Substitutions in a nanobody directed at a DUF503 domain-containing protein

The target was a DUF503 domain-containing protein from Gammaproteobacteria: MQIVVLTLTFSLPGCRSLKEKRQRIGGIHERYGRNPAVAVCESGDRERLDASEWTFVVVGNSSQELDSLCSEIEDRIQRTVEARVTDVVRERL

The starting binder was a nanobody (VHH): QLQLVESGGGLVQAGGSMRLSCAASRNIEFFYVGWHRQAPGKQRELVAKIFMEFAVYADSVKGRFTISRDNTKNTVYLQMNSLKVEDTAVYYCAARESGSSEYYWGQGTQVTVSS

Structure prediction before any mutation:
């Protein structure tokens, strides 16, 4: 079993409330929160309106599988979340 | 700044059990926290590491040691079962915040396993 910690940092320009923030980025938890290979949560800037940090713990059987899962998460997030991804960090546990 | 204090070490007979604690001075929910050990004349080695609820172990301790955390107490534990004389070492707690390169280290606690 191999584990990667994937951390995404977001900028949310023009966000005016925590309710709006959850509408823009809350779908991340809905998409990944029930995936048995991924644990996910907002890990930083939770009370900031214009920024957020999200952490994904991704579990797999090989480095290639983990790389594919991480890239898939990053690509989908960048295309679907109403926020700008400003940093991406992958760390092998 | 983060301060780490280990406790729970001591003398134990082979086959016995012991639990180490690493108390942190503040919340460590999104820290990588690990136990390392150094036996006399040997290099310090990673024993176990935890991030959130996920843990990895050195091969020499798999199935015998369990790392866990209680975020309400800012504490990480190492439960050591089926102890062997070879487990004798000073055990150190180390932590690093996600996204940082800086490690914080505790002072260490001695574990001595006698036959």
């Amino acid at each position: 079993m191999q584990i990667v910690v994937l951390t995404l940092t977001f900028s949310l320009p023009g966000c005016r409330s925590l309710k709006e923030k959850r509408q823009r980025i809350g779908g991340i938890h809905e998409r990944y929160g029930r995936n048995p290979a991924v644990a996910v949560c907002e890990s930083g800037d939770r009370e900031r309106l214009d920024a957020s940090e999200w952490t994904f713990v991704v579990v797999g059987n090989s480095s290639q599988e983990l790389d594919s899962l991480c890239s898939e998460i990053e690509d989908r997030i960048q295309r679907t979340v109403e926020a700008r991804v400003t940093d991406v960090v992958r760390e092998r546990l | 700044q983060l301060q780490l204090v280990e406790s729970g070490g001591g003398l134990v007979q082979a086959g016995g059990s012991m639990r180490l604690s690493c108390a942190a001075s503040r919340n460590i929910e999104f820290f990588y926290v690990g136990w390392h050990r150094q036996a006399p004349g040997k290099q310090r080695e990673l024993v176990a590491k935890i991030f959130m609820e996920f843990a990895v172990y050195a091969d020499s301790v798999k199935g015998r040691f369990t790392i866990s955390r209680d975020n309400t107490k800012n504490t990480v534990y190492l439960q050591m079962n089926s102890l062997k004389v070879e487990d004798t070492a000073v055990y150190y707690c180390a932590a690093r915040e996600s996204g940082s390169s800086e490690y914080y280290w505790g002072q260490g606690t001695q574990v001595t396993v006698s036959s």

The site lay mainly on the target's β-strands, where a hydrophobic patch of Ile3, Val5, Val57 and the terminal Leu93 was accompanied by Cys41, Ser43, Thr55 and the acidic Glu91. The nanobody met it with all three binding loops, through Phe30 and Tyr32 in CDR1, Lys49, Phe51, Phe54 and Val56 in CDR2, and Arg96 in CDR3. Residues are numbered sequentially along each chain, not by an antibody scheme. All structures and binding effects were predicted by a model, and experiments might show otherwise.

The first trial changed serine 98 to isoleucine in CDR3, and predicted affinity increased. Ser98 had only grazed target Thr7, whereas Ile98 rested against target Thr55. The larger, nonpolar side chain probably covered strand surface that serine could not reach. This variant became the current lead.

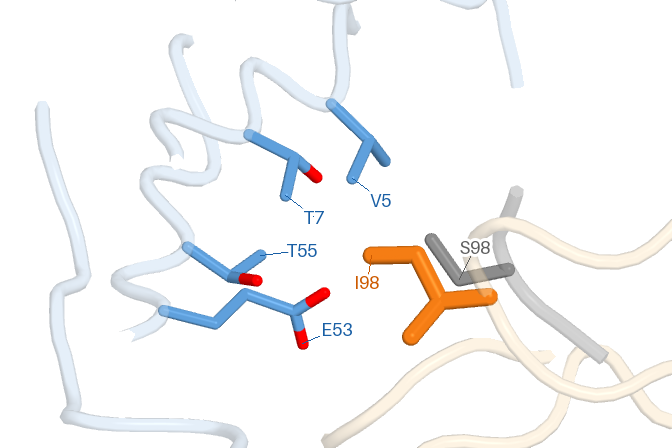
Serine 98 to isoleucine, with the old side chain in gray, the new one in orange, and target Val5, Thr7, Glu53 and Thr55 in blue. The close-ups each come from a single predicted structure, whose polar contacts are dashed; only those that persist from model to model count as bonds in the text.

Changing arginine 96 to histidine in CDR3 of that lead was disfavored by the calculation. The salt bridge to target Glu91 gave way to a hydrogen bond and close packing with the same residue. Binder Tyr32 also lost a hydrogen bond to Glu91, and binder Met52 lost contact with target Cys41, so the cost may have been spread over several positions. Arg96 was retained.

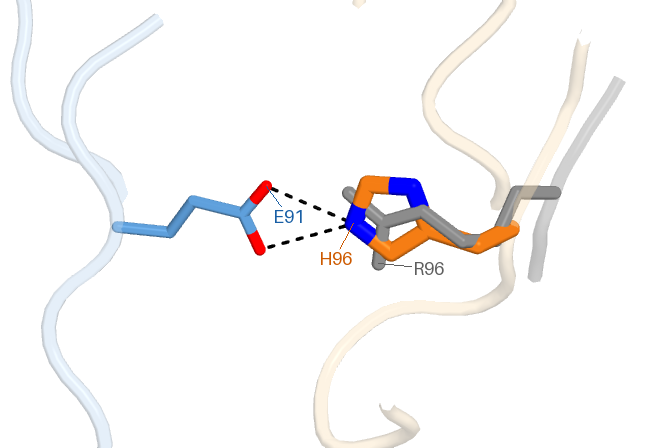
Arginine 96 to histidine, shown with target Glu91.

A substitution of phenylalanine 30 to tyrosine in CDR1 was expected to hurt binding and was set aside. Both rings lay against target Cys41 and Ser43, so the contacts did not explain why the added hydroxyl was unwelcome.

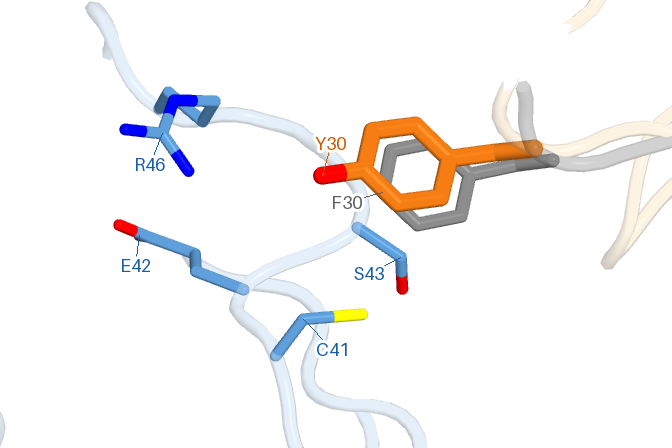
Phenylalanine 30 to tyrosine, with target Cys41, Glu42, Ser43 and Arg46.

Changing tyrosine 32 to leucine in CDR1 made the nanobody more likely to bind, by the model. Tyr32 had touched target Val5, Glu91 and Leu93 and hydrogen-bonded to Glu91, while Leu32 kept only the Leu93 contact. Binder Ile98 shifted from target Thr55 to Val5 and Glu91, and binder Phe51 drew away from Leu93. The smaller leucine may have made room for Ile98 while still offering Leu93 a nonpolar partner. The current lead now carried Leu32 and Ile98.

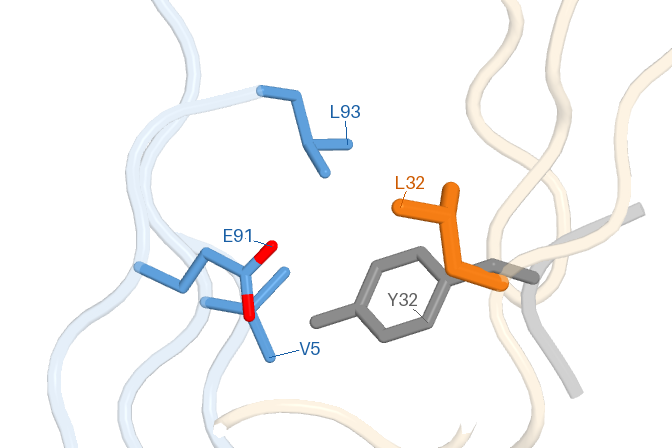
Tyrosine 32 to leucine, with target Val5, Glu91 and Leu93.

With isoleucine 98 changed to alanine, predicted affinity decreased sharply. Ile98 had covered target Val5 and Glu91, and the alanine variant could not be placed reliably on the target. A lone methyl group was probably too short to supply that packing.

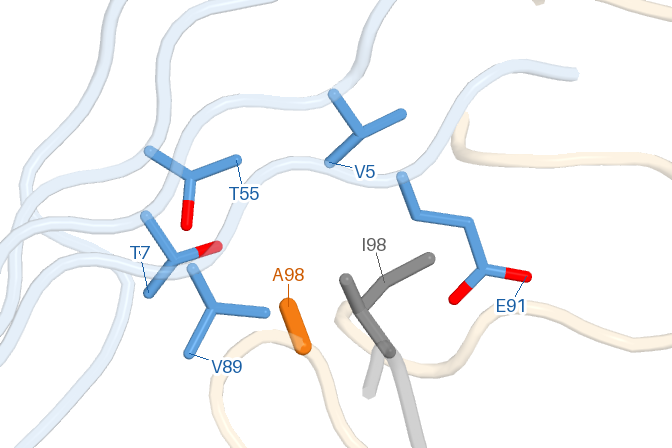
Isoleucine 98 to alanine, with target Val5, Thr7, Thr55, Val89 and Glu91.

The next trial, isoleucine 98 to asparagine, was strongly disfavored by the calculation, and the binding arrangement was again uncertain. Asparagine is closer to isoleucine in size but ends in a polar amide, which suggested that the surface at target Val5 called for hydrophobic character as well as reach.

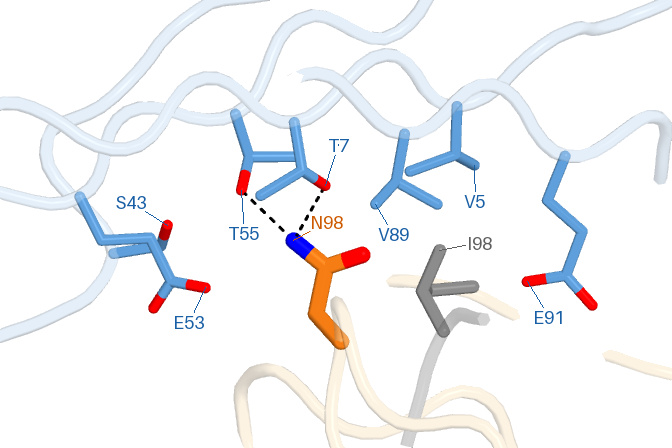
Isoleucine 98 to asparagine, among target residues including Val5, Thr7, Thr55 and Glu91.

Changing phenylalanine 30 to glycine was expected to hurt binding greatly. It removed the ring that had lain on target Cys41 and Ser43, and no dependable complex emerged. Both the lost packing and a more flexible CDR1 backbone could have contributed.

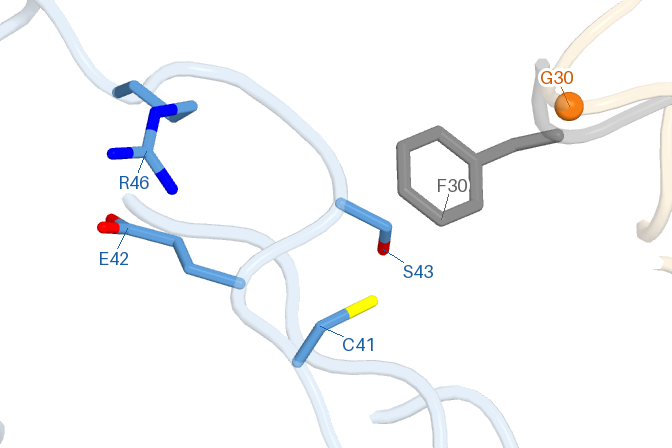
Phenylalanine 30 to glycine, with target Cys41, Glu42, Ser43 and Arg46.

When glycine 99 was changed to alanine in CDR3, predicted affinity decreased. The Gly99 backbone had formed a hydrogen bond to target Glu91, whereas Ala99 lacked it and only brushed target Val89. The added methyl group may have shifted the loop away from a shape that glycine adopts easily. Gly99 stayed in the current lead.

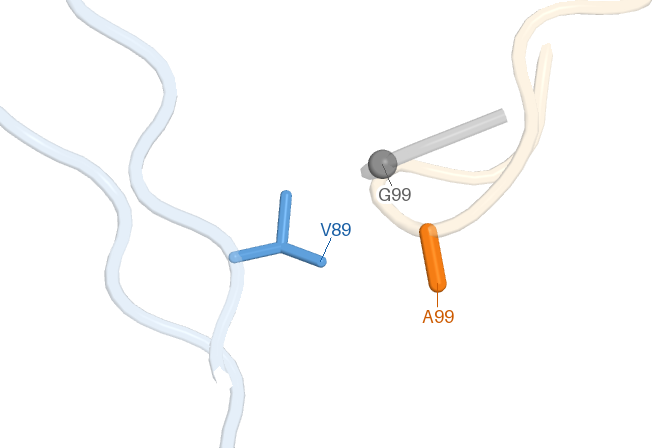
Glycine 99 to alanine near target Val89, with the previous binder superimposed on the new pose.

A change of isoleucine 98 to threonine left the nanobody much less likely to bind, by the model. No trustworthy structure showed what replaced the contacts with target Val5 and Glu91. Threonine shares isoleucine's β-branch but is shorter and polar, so branching alone appeared insufficient, and Ile98 was kept.

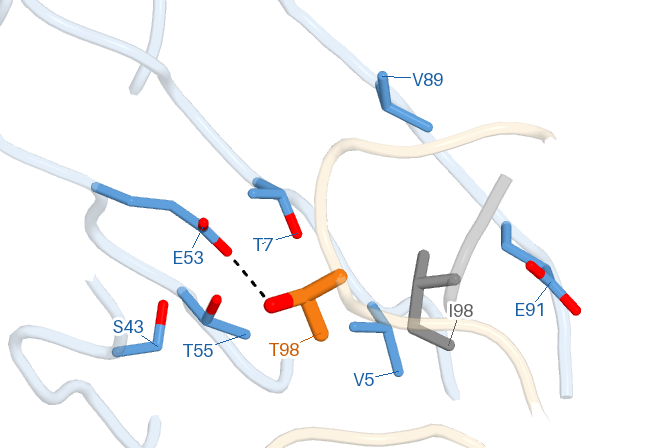
Isoleucine 98 to threonine, among target residues including Val5, Thr55, Val89 and Glu91.

Changing arginine 96 to tyrosine was heavily disfavored by the calculation. The substitution removed the charge that had paired with target Glu91, and the nanobody's position became doubtful. A bulky, rigid phenol may have fitted poorly where the flexible arginine had been.

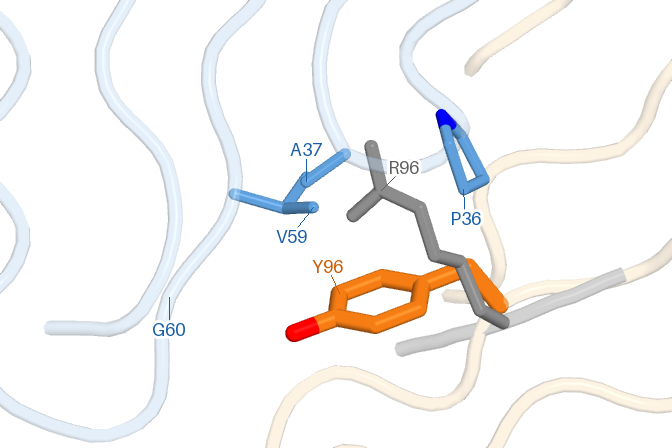
Arginine 96 to tyrosine, with the previous binder superimposed on the new pose and target Pro36, Ala37, Val59 and Gly60 drawn.

In CDR2, changing phenylalanine 51 to valine brought a large decrease in predicted affinity. Phe51 had spanned target Val5, Thr55 and Val57, and the variant settled into no convincing orientation. Valine is hydrophobic too, but was probably too small to cover this stretch of sheet.

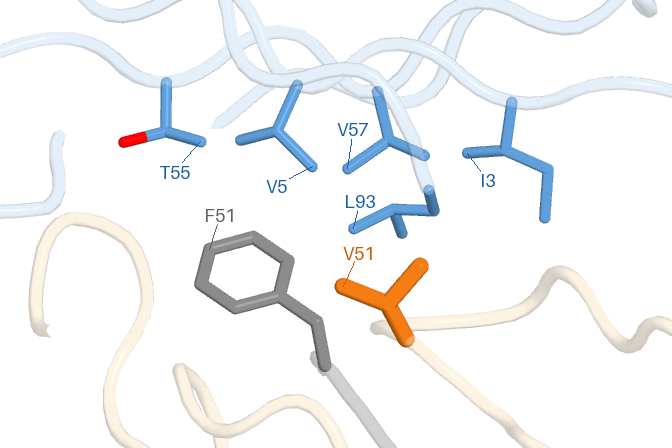
Phenylalanine 51 to valine, with target Ile3, Val5, Thr55, Val57 and Leu93.

At the same position, phenylalanine 51 to methionine was expected to hurt binding severely. Met51 touched target Val57 and Leu93 but gave up Val5 and Thr55, and binder Ile98 parted from target Glu91. New contacts from binder Met52, Phe54 and Val56 to target Val57, Val38 and Ile3, respectively, did not compensate. A flexible chain seemed a poor substitute for the flat ring.

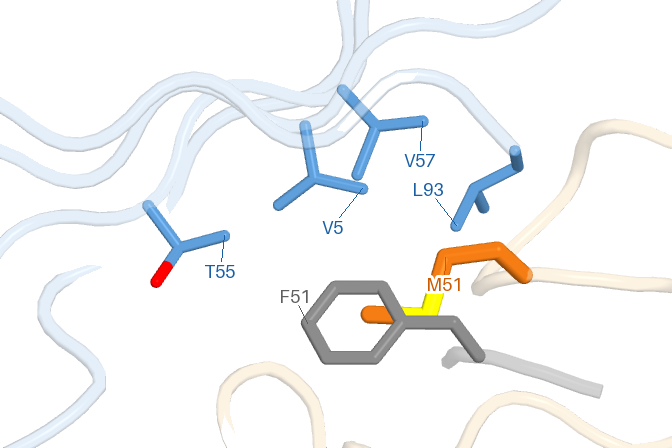
Phenylalanine 51 to methionine, with target Val5, Thr55, Val57 and Leu93.

With arginine 96 changed to glutamine, the model rated the nanobody far less likely to bind. Glutamine can donate hydrogen bonds but cannot form the salt bridge to target Glu91. The complex was too uncertain to interpret, although the outcome suggested that a polar side chain was not enough in itself.

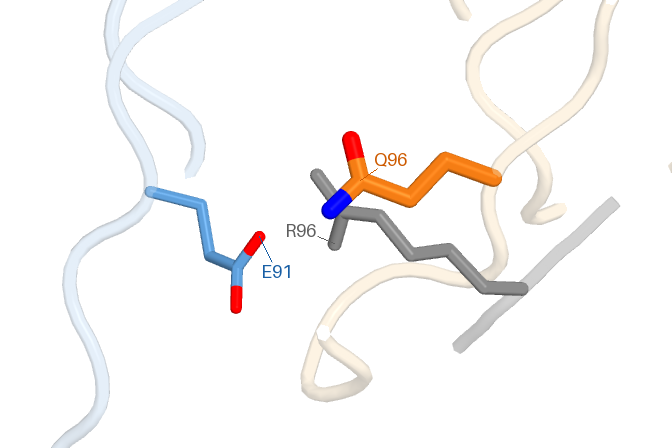
Arginine 96 to glutamine, shown with target Glu91.

Changing leucine 32 to threonine decreased predicted affinity steeply. Thr32 exchanged the contact with target Leu93 for packing and a hydrogen bond at Glu91. Binder Ile98 moved off Glu91 and regained target Thr55, and binder Phe51 regained Leu93. This resembled the arrangement with Tyr32, suggesting that position 32 served better as a nonpolar partner for Leu93 than as a hydrogen-bond donor to Glu91. Leu32 was retained.

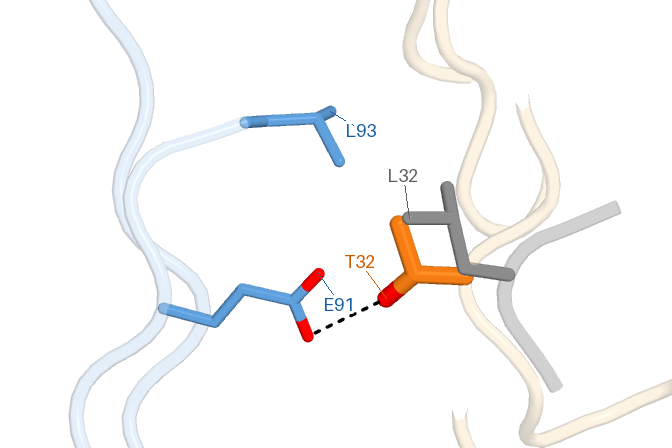
Leucine 32 to threonine, with target Glu91 and Leu93.

The substitution of arginine 96 to histidine was then repeated on the current lead, and this time it was favored by the calculation. His96 again replaced the salt bridge with packing and a hydrogen bond at target Glu91. Binder Phe51 gained contact with target Leu93, while binder Ile98 lost contact with Glu91. The only sequence difference from the earlier histidine trial was Leu32 in place of Tyr32, so histidine may have suited Glu91 better once no tyrosine hydrogen bond was there to be disturbed. His96 was carried forward.

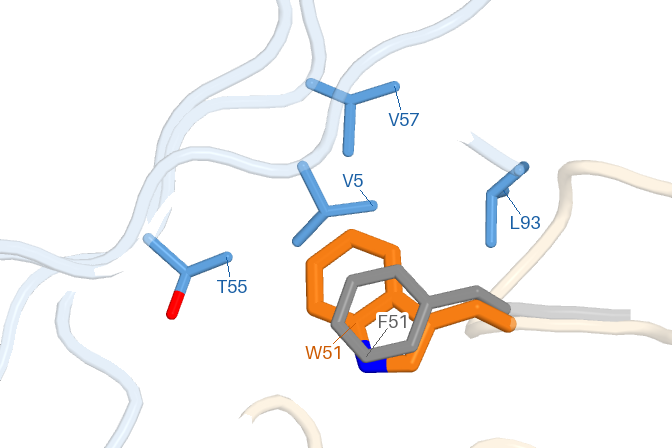
Phenylalanine 51 to tryptophan, with target Val5, Thr55, Val57 and Leu93.



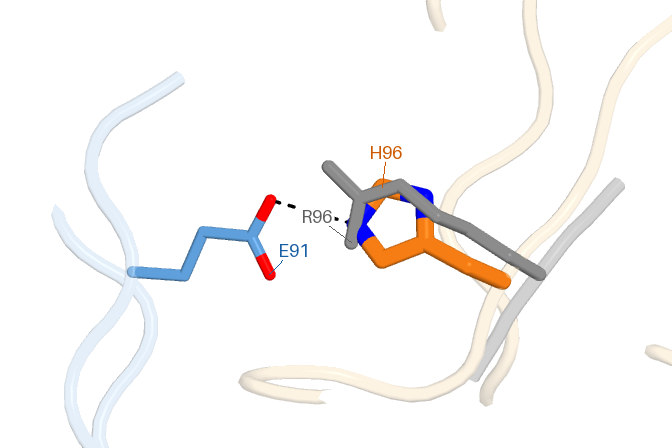
Arginine 96 to histidine in the binder carrying Leu32, shown with target Glu91.

Just before that trial, changing phenylalanine 51 to tryptophan in the Arg96 lead had been strongly disfavored by the calculation. The variant had no reliable placement, and the larger ring was probably too bulky for the space over target Val5, Thr55 and Val57.

The best design overall combined Leu32, His96 and Ile98, and its predicted affinity was far above that of the start: QLQLVESGGGLVQAGGSMRLSCAASRNIEFFLVGWHRQAPGKQRELVAKIFMEFAVYADSVKGRFTISRDNTKNTVYLQMNSLKVEDTAVYYCAAHEIGSSEYYWGQGTQVTVSS

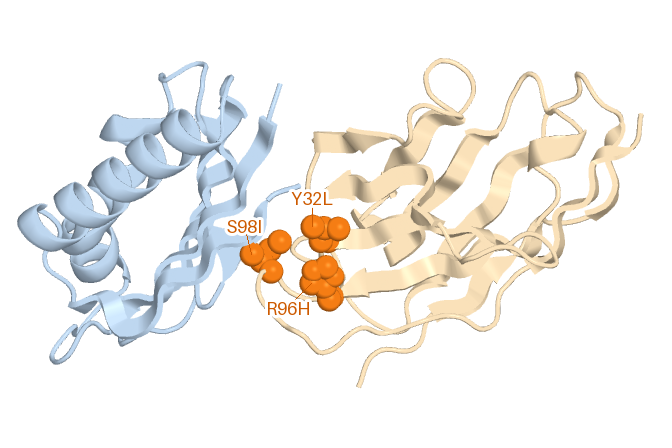
The final complex, with the target in pale blue, the binder in pale orange, and the side chains that differ from the start as orange spheres.

The final interface was modelled with confidence, and the predictions favored a binder that covered the target's strands with closely fitted nonpolar side chains. Phenylalanine was preferred at position 51, over target Val5, Thr55, Val57 and Leu93, and at position 30, against Cys41 and Ser43. Isoleucine suited position 98 at target Val5, and leucine suited position 32 at target Leu93. Binder Lys49, Met52 and Phe54 also made contact but were not varied. Target Glu91 was best served by hydrogen bonds from the Gly99 backbone and from His96, although arginine was preferred at 96 when position 32 was tyrosine. The predictions argued against small or polar residues at 98, hydroxyl-bearing residues at 32, tyrosine or glutamine at 96, alanine at 99, and every tested replacement of Phe30 or Phe51.